Engineer: What surface does this nanobody cover on its target, a DUF1415 domain-containing protein from Porticoccus?

The target sequence is: MPQTRPPSHEWVTKQVKHWLETIVVGLNLCPFAKRELVKDRIRFFVSAATNEEMLVCDLEAELERLDRDPSIETTLIIHPQVLEDFFDYQQFLIWADQVLKRMGFRGVFQIASFHPDYQFLNSVEHAPGNYTNRSPYPMLHLLREDSLANAIANYPDTDKIPERNIARLESLEPEELRALFFTARQHSEAPSDN

The starting binder is: EVQLVESGGGLVQPGGSLRLSCAASGFTLSSYYMSWVRQAPGKGLEWIGRISKDGSTDYNPSLKSLVTISRDNSKNTLYLQMNSLRAEDTATYYCAREKPLNLGMFGTFSIWGQGTTVTVSS

Predicted structure:
């Protein structure tokens, strides 16, 4: 009988890169993303964590790495095996902020959130605007505050990005929208030939 | 250091009122959108409302008649006034600073307070 295998770290990374290229860049959801992708300055780190404590350890290690290695502009911690429930993920973001505080990194780094079931707190589940943060896997995006401030200063319409993204996402048919954002969410393997 | 500290929680009788405070240090409150969020025991996070940089407010429609958010810039302090409290308002209450760049809707936060607990019980 065929058996489903968990996706490899290489496959997970490919799926996230594809999402960045086709959705984030392709729909121009983040006008800064293309430059970083082309310059190969995004670190894709696939976490093996299966519980929140292990994820905190990975978060701490990746924050330290980002702090000491200026060749990394930004890091995506992709955590397929922990916080699969969005509400648990949302709760964890409070703890992640405390990690930043404890390490002295408030004001140096910030953590952006992405999840397959993302729902903004002031939104309903089906609102198209939620899709700006719906990724193939749960992720923590580590950003340099000074890079973010510089990007904002050099892009005169950052205040209008949310409304443009919402309008663009609303222009898609609901089934089309779901298909674009969920194609990599489930992973299944061809039958095993043991 | 950047910090948010909530206070004013405690035990209150049903029908009562309570004002929570959130003191900010290390940044100017009026430079950011600020929110109140609560979490009842065993439940997920529930957004209460926010105050914008210019002082205008926006509320969760289900709570709008029960709460008022205000800010005192001279004390760098955010407030949540709650009235006609009921047992279901028992929760931990957080203030949170919104991120300056959002791709979609608002309601993502970079800085959280530790929370203050409100218990509504006779």
């Amino acid at each position: 009988m065929p058996q489903t295998r968990p996706p490899s770290h290489e496959w997970v990374t490919k799926q996230v890169k594809h999402w960045l290229e086709t959705i984030v860049v392709g729909l121009n959801l983040c006008p800064f993303a293309k430059r970083e992708l082309v310059k190969d300055r995004i670190r894709f780190f696939v976490s093996a964590a299966t519980n929140e404590e292990m994820l905190v350890c990975d978060l701490e290690a990746e924050l330290e790495r980002l702090d000491r290695d200026p060749s990394i502009e930004t890091t995506l911690i992709i955590h397929p095996q922990v916080l699969e429930d969005f509400f648990d993920y949302q709760q964890f973001l409070i703890w992640a902020d405390q990690v930043l505080k404890r390490m002295g990194f408030r004001g140096v780094f910030q953590i952006a959130s992405f999840h397959p079931d993302y729902q903004f707190l002031n939104s309903v589940e089906h609102a198209p605007g939620n899709y700006t943060n719906r990724s193939p896997y749960p992720m923590l995006h580590l950003l340099r505050e000074d890079s973010l401030a510089n990007a904002i200063a050099n892009y005169p319409d950052t205040d209008k990005i949310p409304e443009r993204n919402i309008a663009r996402l609303e222009s898609l048919e609901p089934e089309e929208l779901r298909a674009l954002f969920f194609t990599a969410r489930q992973h299944s393997e061809a039958p095993s030939d043991n | 250091e950047v910090q948010l500290v909530e206070s004013g929680g405690g035990l209150v009788q049903p029908g009562g009122s309570l004002r929570l405070s959130c003191a900010a240090s290390g940044f100017t409150l009026s430079s950011y959108y600020m929110s109140w969020v609560r979490q009842a025991p065993g439940k997920g996070l529930e957004w209460i409302g926010r105050i914008s940089k210019d002082g205008s407010t926006d509320y969760n429609p289900s709570l709008k008649s029960l709460v008022t958010i205000s800010r005192d810039n001279s004390k760098n302090t955010l407030y949540l006034q709650m009235n006609s409290l009921r047992a279901e308002d028992t929760a931990t209450y957080y203030c949170a600073r919104e991120k300056p760049l959002n791709l979609g809707m608002f309601g993502t936060f970079s800085i959280w307070g530790q929370g203050t607990t409100v218990t509504v019980s006779s």

Analyst: It covers a broad patch of helices, strands and loops. The binder's framework lies against the target helix bearing Q90, I94 and D97, and the target loop bearing L121 and N122. Its CDR3 loop crosses the target strand around I111 and reaches target C30, F32 and L148. Numbering is sequential along each chain, with no antibody scheme. Every structure and binding outcome here comes from computation, not measurement.

Engineer: What does T108S do in CDR3?

Analyst: Binder T108 rests against target F120. With serine, predicted affinity is about the same, so the parent sequence, the best design so far, stays as it is. Serine only grazes target S113, Y118 and F120, while binder K53 gains a salt bridge to target D159 and binder P100 meets target I152. Threonine's methyl group appears dispensable.

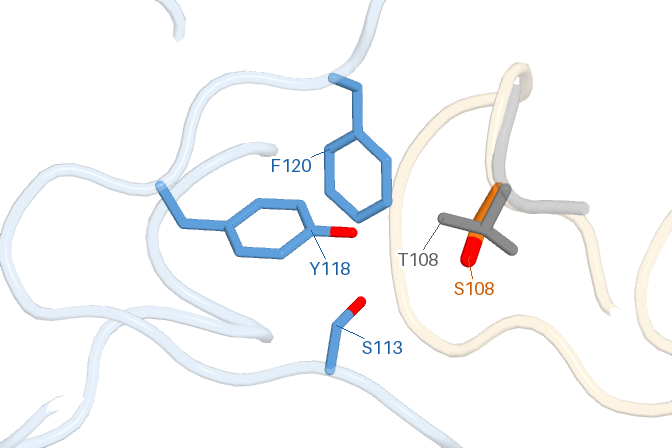
T108S is shown with the old side chain in gray, the new one in orange, and target S113, Y118 and F120 in blue. Only one of the repeated predictions is pictured each time, with dashes for its possible hydrogen bonds; the description keeps to bonds found in a majority of the models.

Engineer: What about L103N?

Analyst: Binder L103 touches target C30, and its backbone hydrogen-bonds to target N165. This mutant has far lower predicted affinity, so leucine stays. Asparagine keeps neither interaction and only brushes target F120, T132, N133 and P162. Binder K99 also loses its hydrogen bond to the backbone of target I111. A polar amide probably suits this greasy spot poorly and unsettles the surrounding loop.

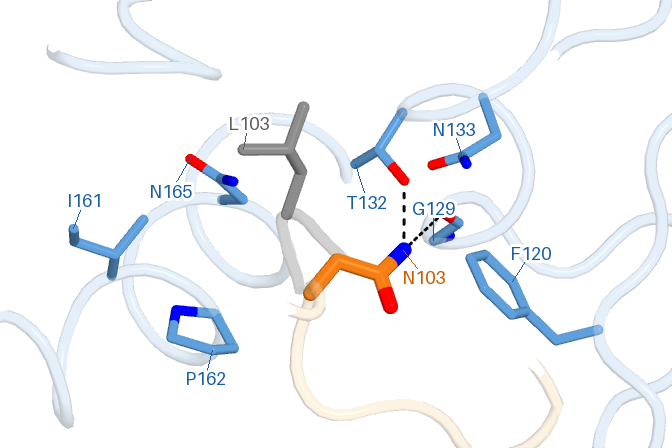
L103N is shown with nearby target residues including F120, T132, N133, P162 and N165.

Engineer: How does T108E compare?

Analyst: It again replaces the threonine beside target F120. Predicted affinity is higher, and T108E enters the parent sequence. Glutamate hydrogen-bonds to the backbone and side chain of target S113, and to target N133. Binder K53 and P100 gain the same contacts as in the serine mutant, where they bring no net benefit. The likelier explanation is therefore glutamate's reach to those hydrogen-bond donors.

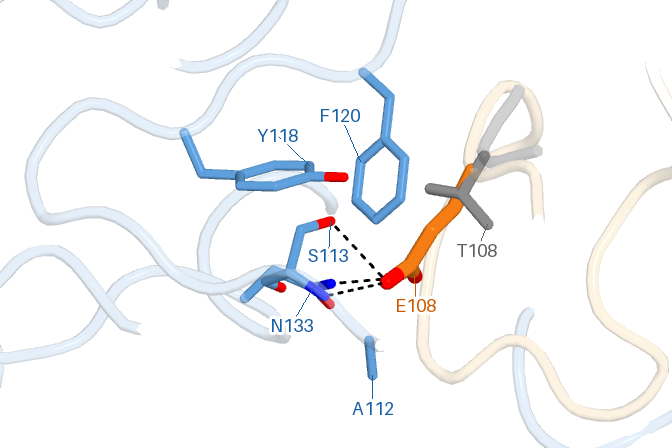
T108E is shown with target A112, S113, Y118, F120 and N133.

Engineer: And I111D?

Analyst: Binder I111 lies against target R106. The replacement gives much lower predicted affinity and is not kept. Aspartate stays in contact with that arginine and forms a salt bridge to it, but also sits near the negative charge of target D97. Binder W112 loses its backbone hydrogen bond to target R106. Repulsion and the disturbed framework contact plausibly outweigh the new ion pair.

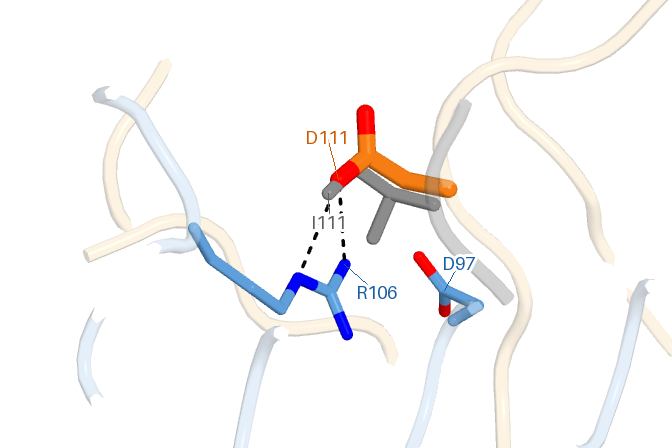
I111D is shown with target D97 and R106.

Engineer: What happens with S110Y?

Analyst: Binder S110 contacts target Q110. Predicted affinity is lower with tyrosine, so serine remains. The ring meets the same glutamine without finding another partner, while binder M105 loses contact with target F120, S123 and G129. Accommodating the extra bulk may shift CDR3.

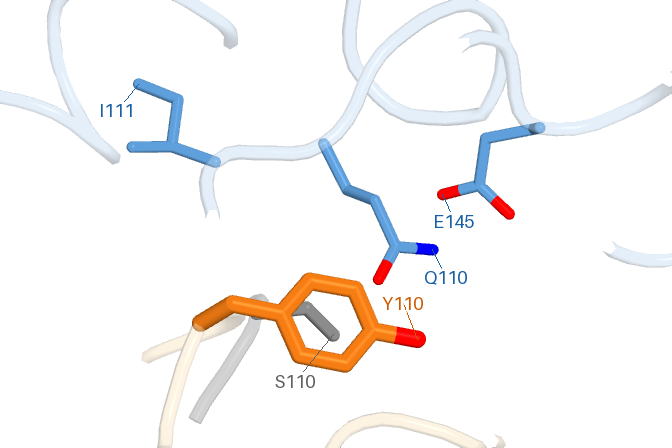
S110Y is shown with target Q110, I111 and E145.

Engineer: What does Y33F do in CDR1?

Analyst: Binder Y33 has only a glancing contact with target D159. Predicted affinity is essentially unchanged, and the parent sequence keeps tyrosine. Phenylalanine has no consistent contact with the target, suggesting that the hydroxyl contributes little at this edge of the interface.

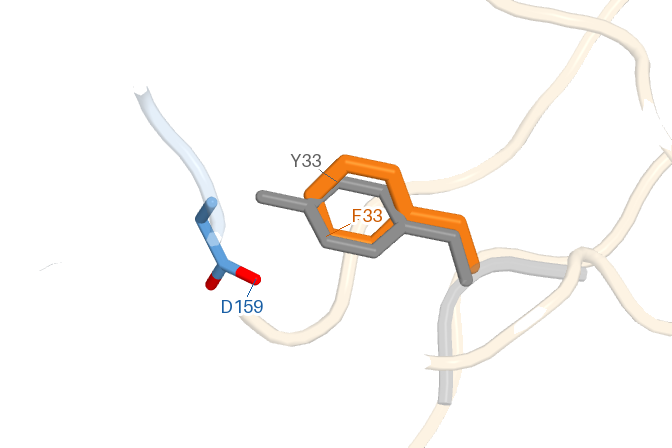
Y33F is shown with target D159.

Engineer: How does L103P fare?

Analyst: The leucine, as before, sits against target C30 and makes a backbone hydrogen bond to target N165. The mutant's predicted affinity is lower, and it is set aside. Proline only skims target L29, C30 and I161. The N165 bond disappears, as does one from the backbone of binder G104 to target T132. Although nonpolar, proline is short, restricts the backbone and lacks an amide hydrogen, any of which could spoil the fit.

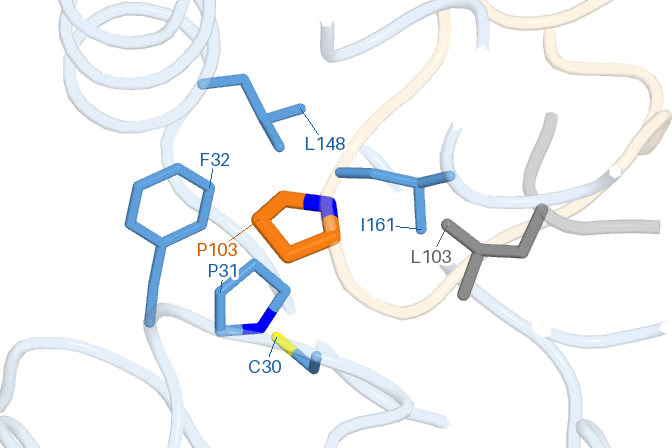
L103P is shown with the earlier binder overlaid on the new pose, beside target C30, P31, F32, L148 and I161.

Engineer: What about K99L?

Analyst: In the current parent sequence, binder K99 hydrogen-bonds to target Q110 and touches target A112. Leucine gives higher predicted affinity and is carried forward with T108E. It nestles against both residues, and binder P100 now reaches target Q110 too. The lysine's hydrogen bond goes, along with that between binder G104 and target T132. Leucine may cover this strand without the cost of drawing a charge out of water.

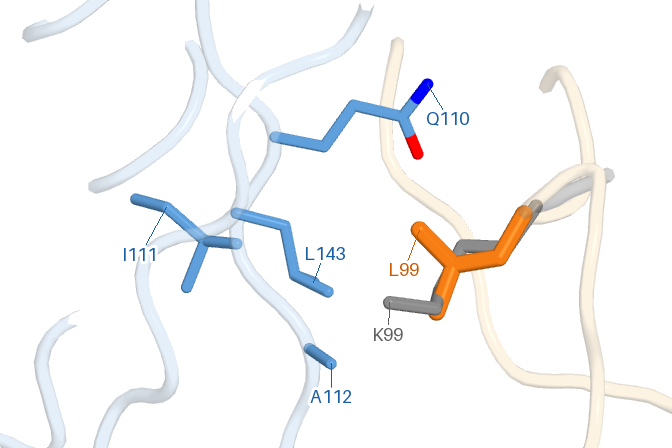
K99L is shown with target Q110, I111, A112 and L143.

Engineer: And M105Q?

Analyst: Binder M105 touches target F120, S123, G129 and I166. Predicted affinity hardly moves, so methionine stays. Glutamine retains the contacts with target F120 and I166. A flexible side chain of similar length seems sufficient here, even with a polar tip.

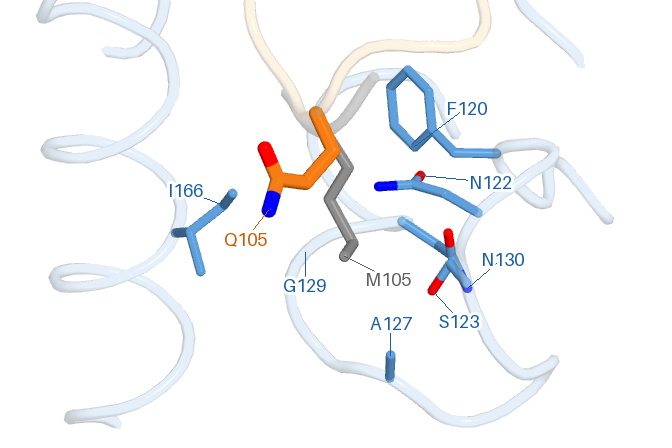
M105Q is shown with nearby target residues including F120, S123, G129 and I166.

Engineer: What does L103M do?

Analyst: It replaces the leucine that contacts target C30 and bonds through its backbone to target N165. Predicted affinity is comparable, and the parent sequence stands. Methionine preserves both interactions and adds target L29 and F114. Taken with asparagine and proline, this suggests that the site needs a sizeable hydrophobic residue that maintains the backbone bond, with no evident reward for extra reach.

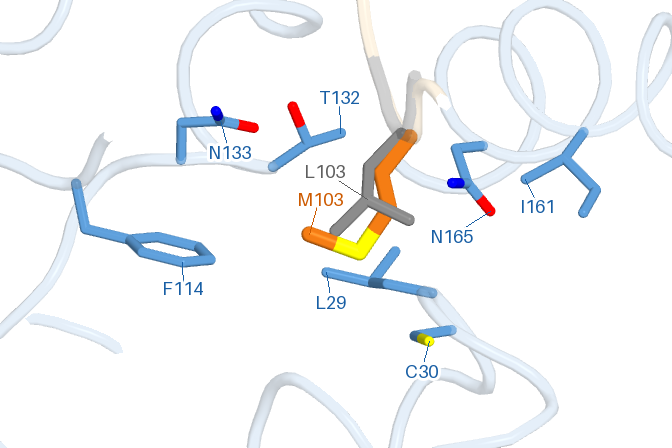
L103M is shown with nearby target residues including L29, C30, F114 and N165.

Engineer: How about G104D next door?

Analyst: Binder G104 lightly contacts target F120, G129, T132, P162 and I166. Aspartate lowers predicted affinity, so glycine is retained. The new residue makes only marginal contacts with target F114, T132, N133, P162 and N165. Binder L103 gains target F32, but binder M105 and F106 lose target S123 and N122, respectively. The loop may need glycine's small size or flexibility, or may tolerate an unpaired charge poorly.

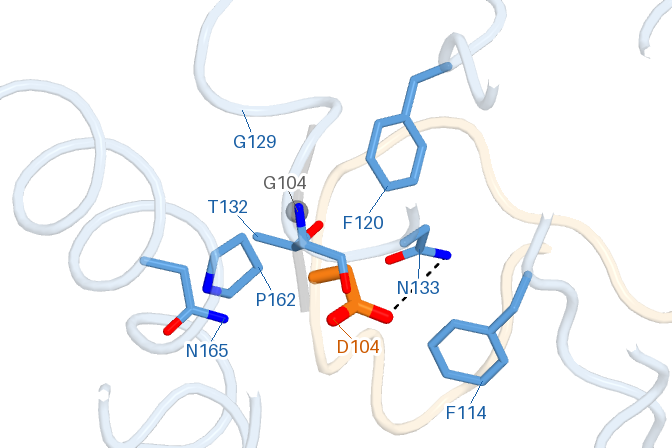
G104D is shown with target F114, F120, G129, T132, N133, P162 and N165.

Engineer: What happens with P100L?

Analyst: Binder P100 rests against target Q110, L148 and I152. This mutant has higher predicted affinity, so P100L joins K99L/T108E in the parent sequence. Leucine contacts target Q110, E145 and L148, and its backbone hydrogen-bonds to that glutamine. Binder L103 also gains target F114. Replacing proline frees a backbone amide and relaxes the chain, which probably helps the loop settle along the target strand.

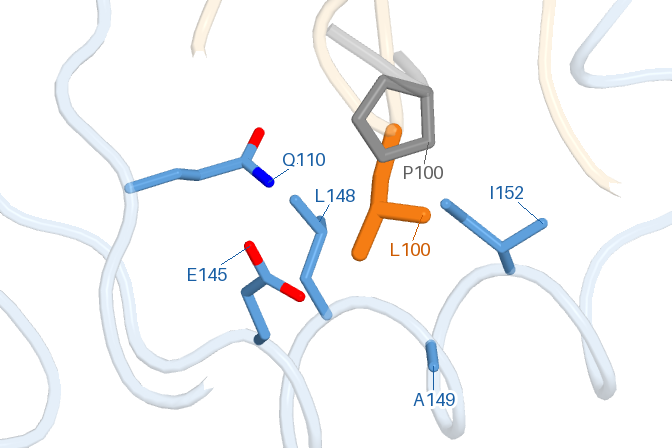
P100L is shown with target Q110, E145, L148, A149 and I152.

Engineer: And N102G?

Analyst: Binder N102 just brushes target I161 and P162. Predicted affinity stays level, and the replacement is not adopted. Glycine keeps the same faint contacts, though binder L100 loses its close fit against target Q110. The asparagine side chain apparently does little at the interface.

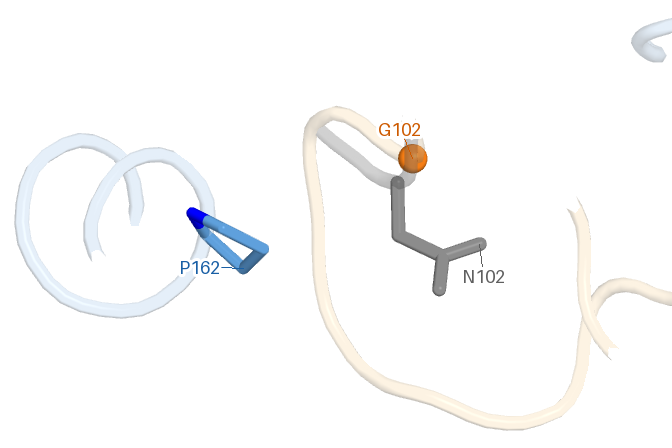
N102G is shown with target P162.

Engineer: How does L101I compare?

Analyst: Binder L101 sits against target F32 and L148. There is no appreciable change in predicted affinity, so leucine remains. Isoleucine holds both contacts and adds target I152 and T158. This largely hydrophobic patch seems to accept either branching pattern.

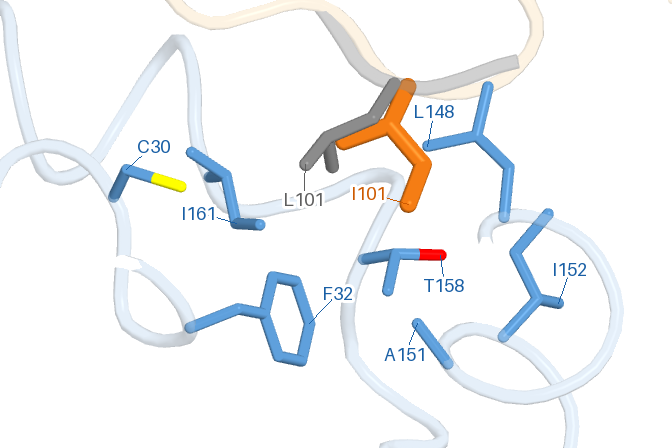
L101I is shown with nearby target residues including F32, L148, I152 and T158.

Engineer: What about F106L?

Analyst: Binder F106 leans on target N122. Predicted affinity is similar with leucine, and the parent sequence keeps phenylalanine. Leucine touches target L121 as well as N122, so an aromatic ring appears unnecessary against this loop.

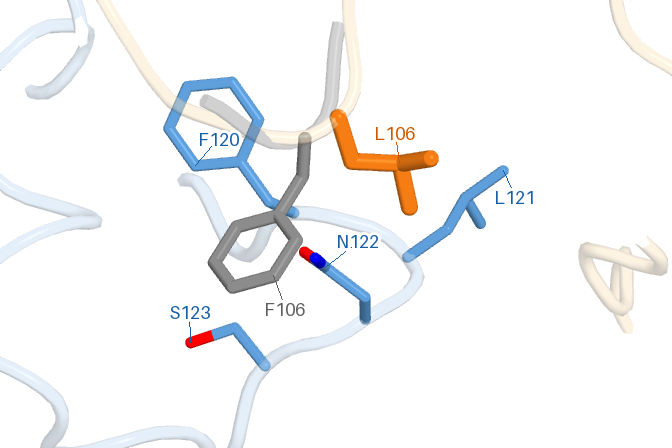
F106L is shown with target F120, L121, N122 and S123.

Engineer: Which design is best overall?

Analyst: It is K99L/P100L/T108E, with far higher predicted affinity than the starting binder and a confidently modelled interface.

Its sequence is: EVQLVESGGGLVQPGGSLRLSCAASGFTLSSYYMSWVRQAPGKGLEWIGRISKDGSTDYNPSLKSLVTISRDNSKNTLYLQMNSLRAEDTATYYCARELLLNLGMFGEFSIWGQGTTVTVSS

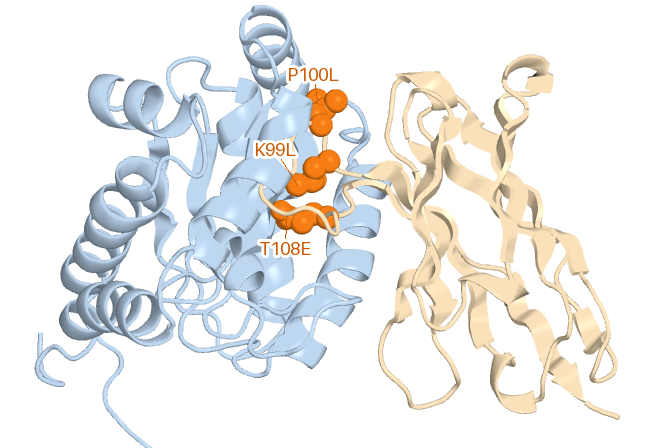
The whole final complex is shown with the target in pale blue, the binder in pale orange and the K99L/P100L/T108E side chains as orange spheres.

Engineer: What does this target want from a binder?

Analyst: The predictions favor a CDR3 fitted closely to the target strand from Q110 to F114. That means leucine at binder position 99, leucine with a backbone free to hydrogen-bond at 100, and glutamate at 108 to reach target S113 and N133. Binder positions 101 and 103 suit sizeable hydrophobic side chains, the first against target F32 and L148, the second against target C30 and F114 with its backbone bond to N165 intact.

Around that loop, binder V37, W47 and F109 cover target L121, while binder L45 and W112 cover target I94. Binder K53 and R97 form salt bridges with target D159 and E145, respectively. No mutant tests these positions, so their value is inferred from contacts alone. Binder positions 33, 102, 105 and 106 each tolerate the one replacement tried.

The predictions disfavor asparagine or proline at binder position 103, aspartate in place of glycine at 104, and bulky tyrosine at 110. At binder position 111 they favor isoleucine over aspartate, whose salt bridge to target R106 comes with a close approach to the like charge of target D97.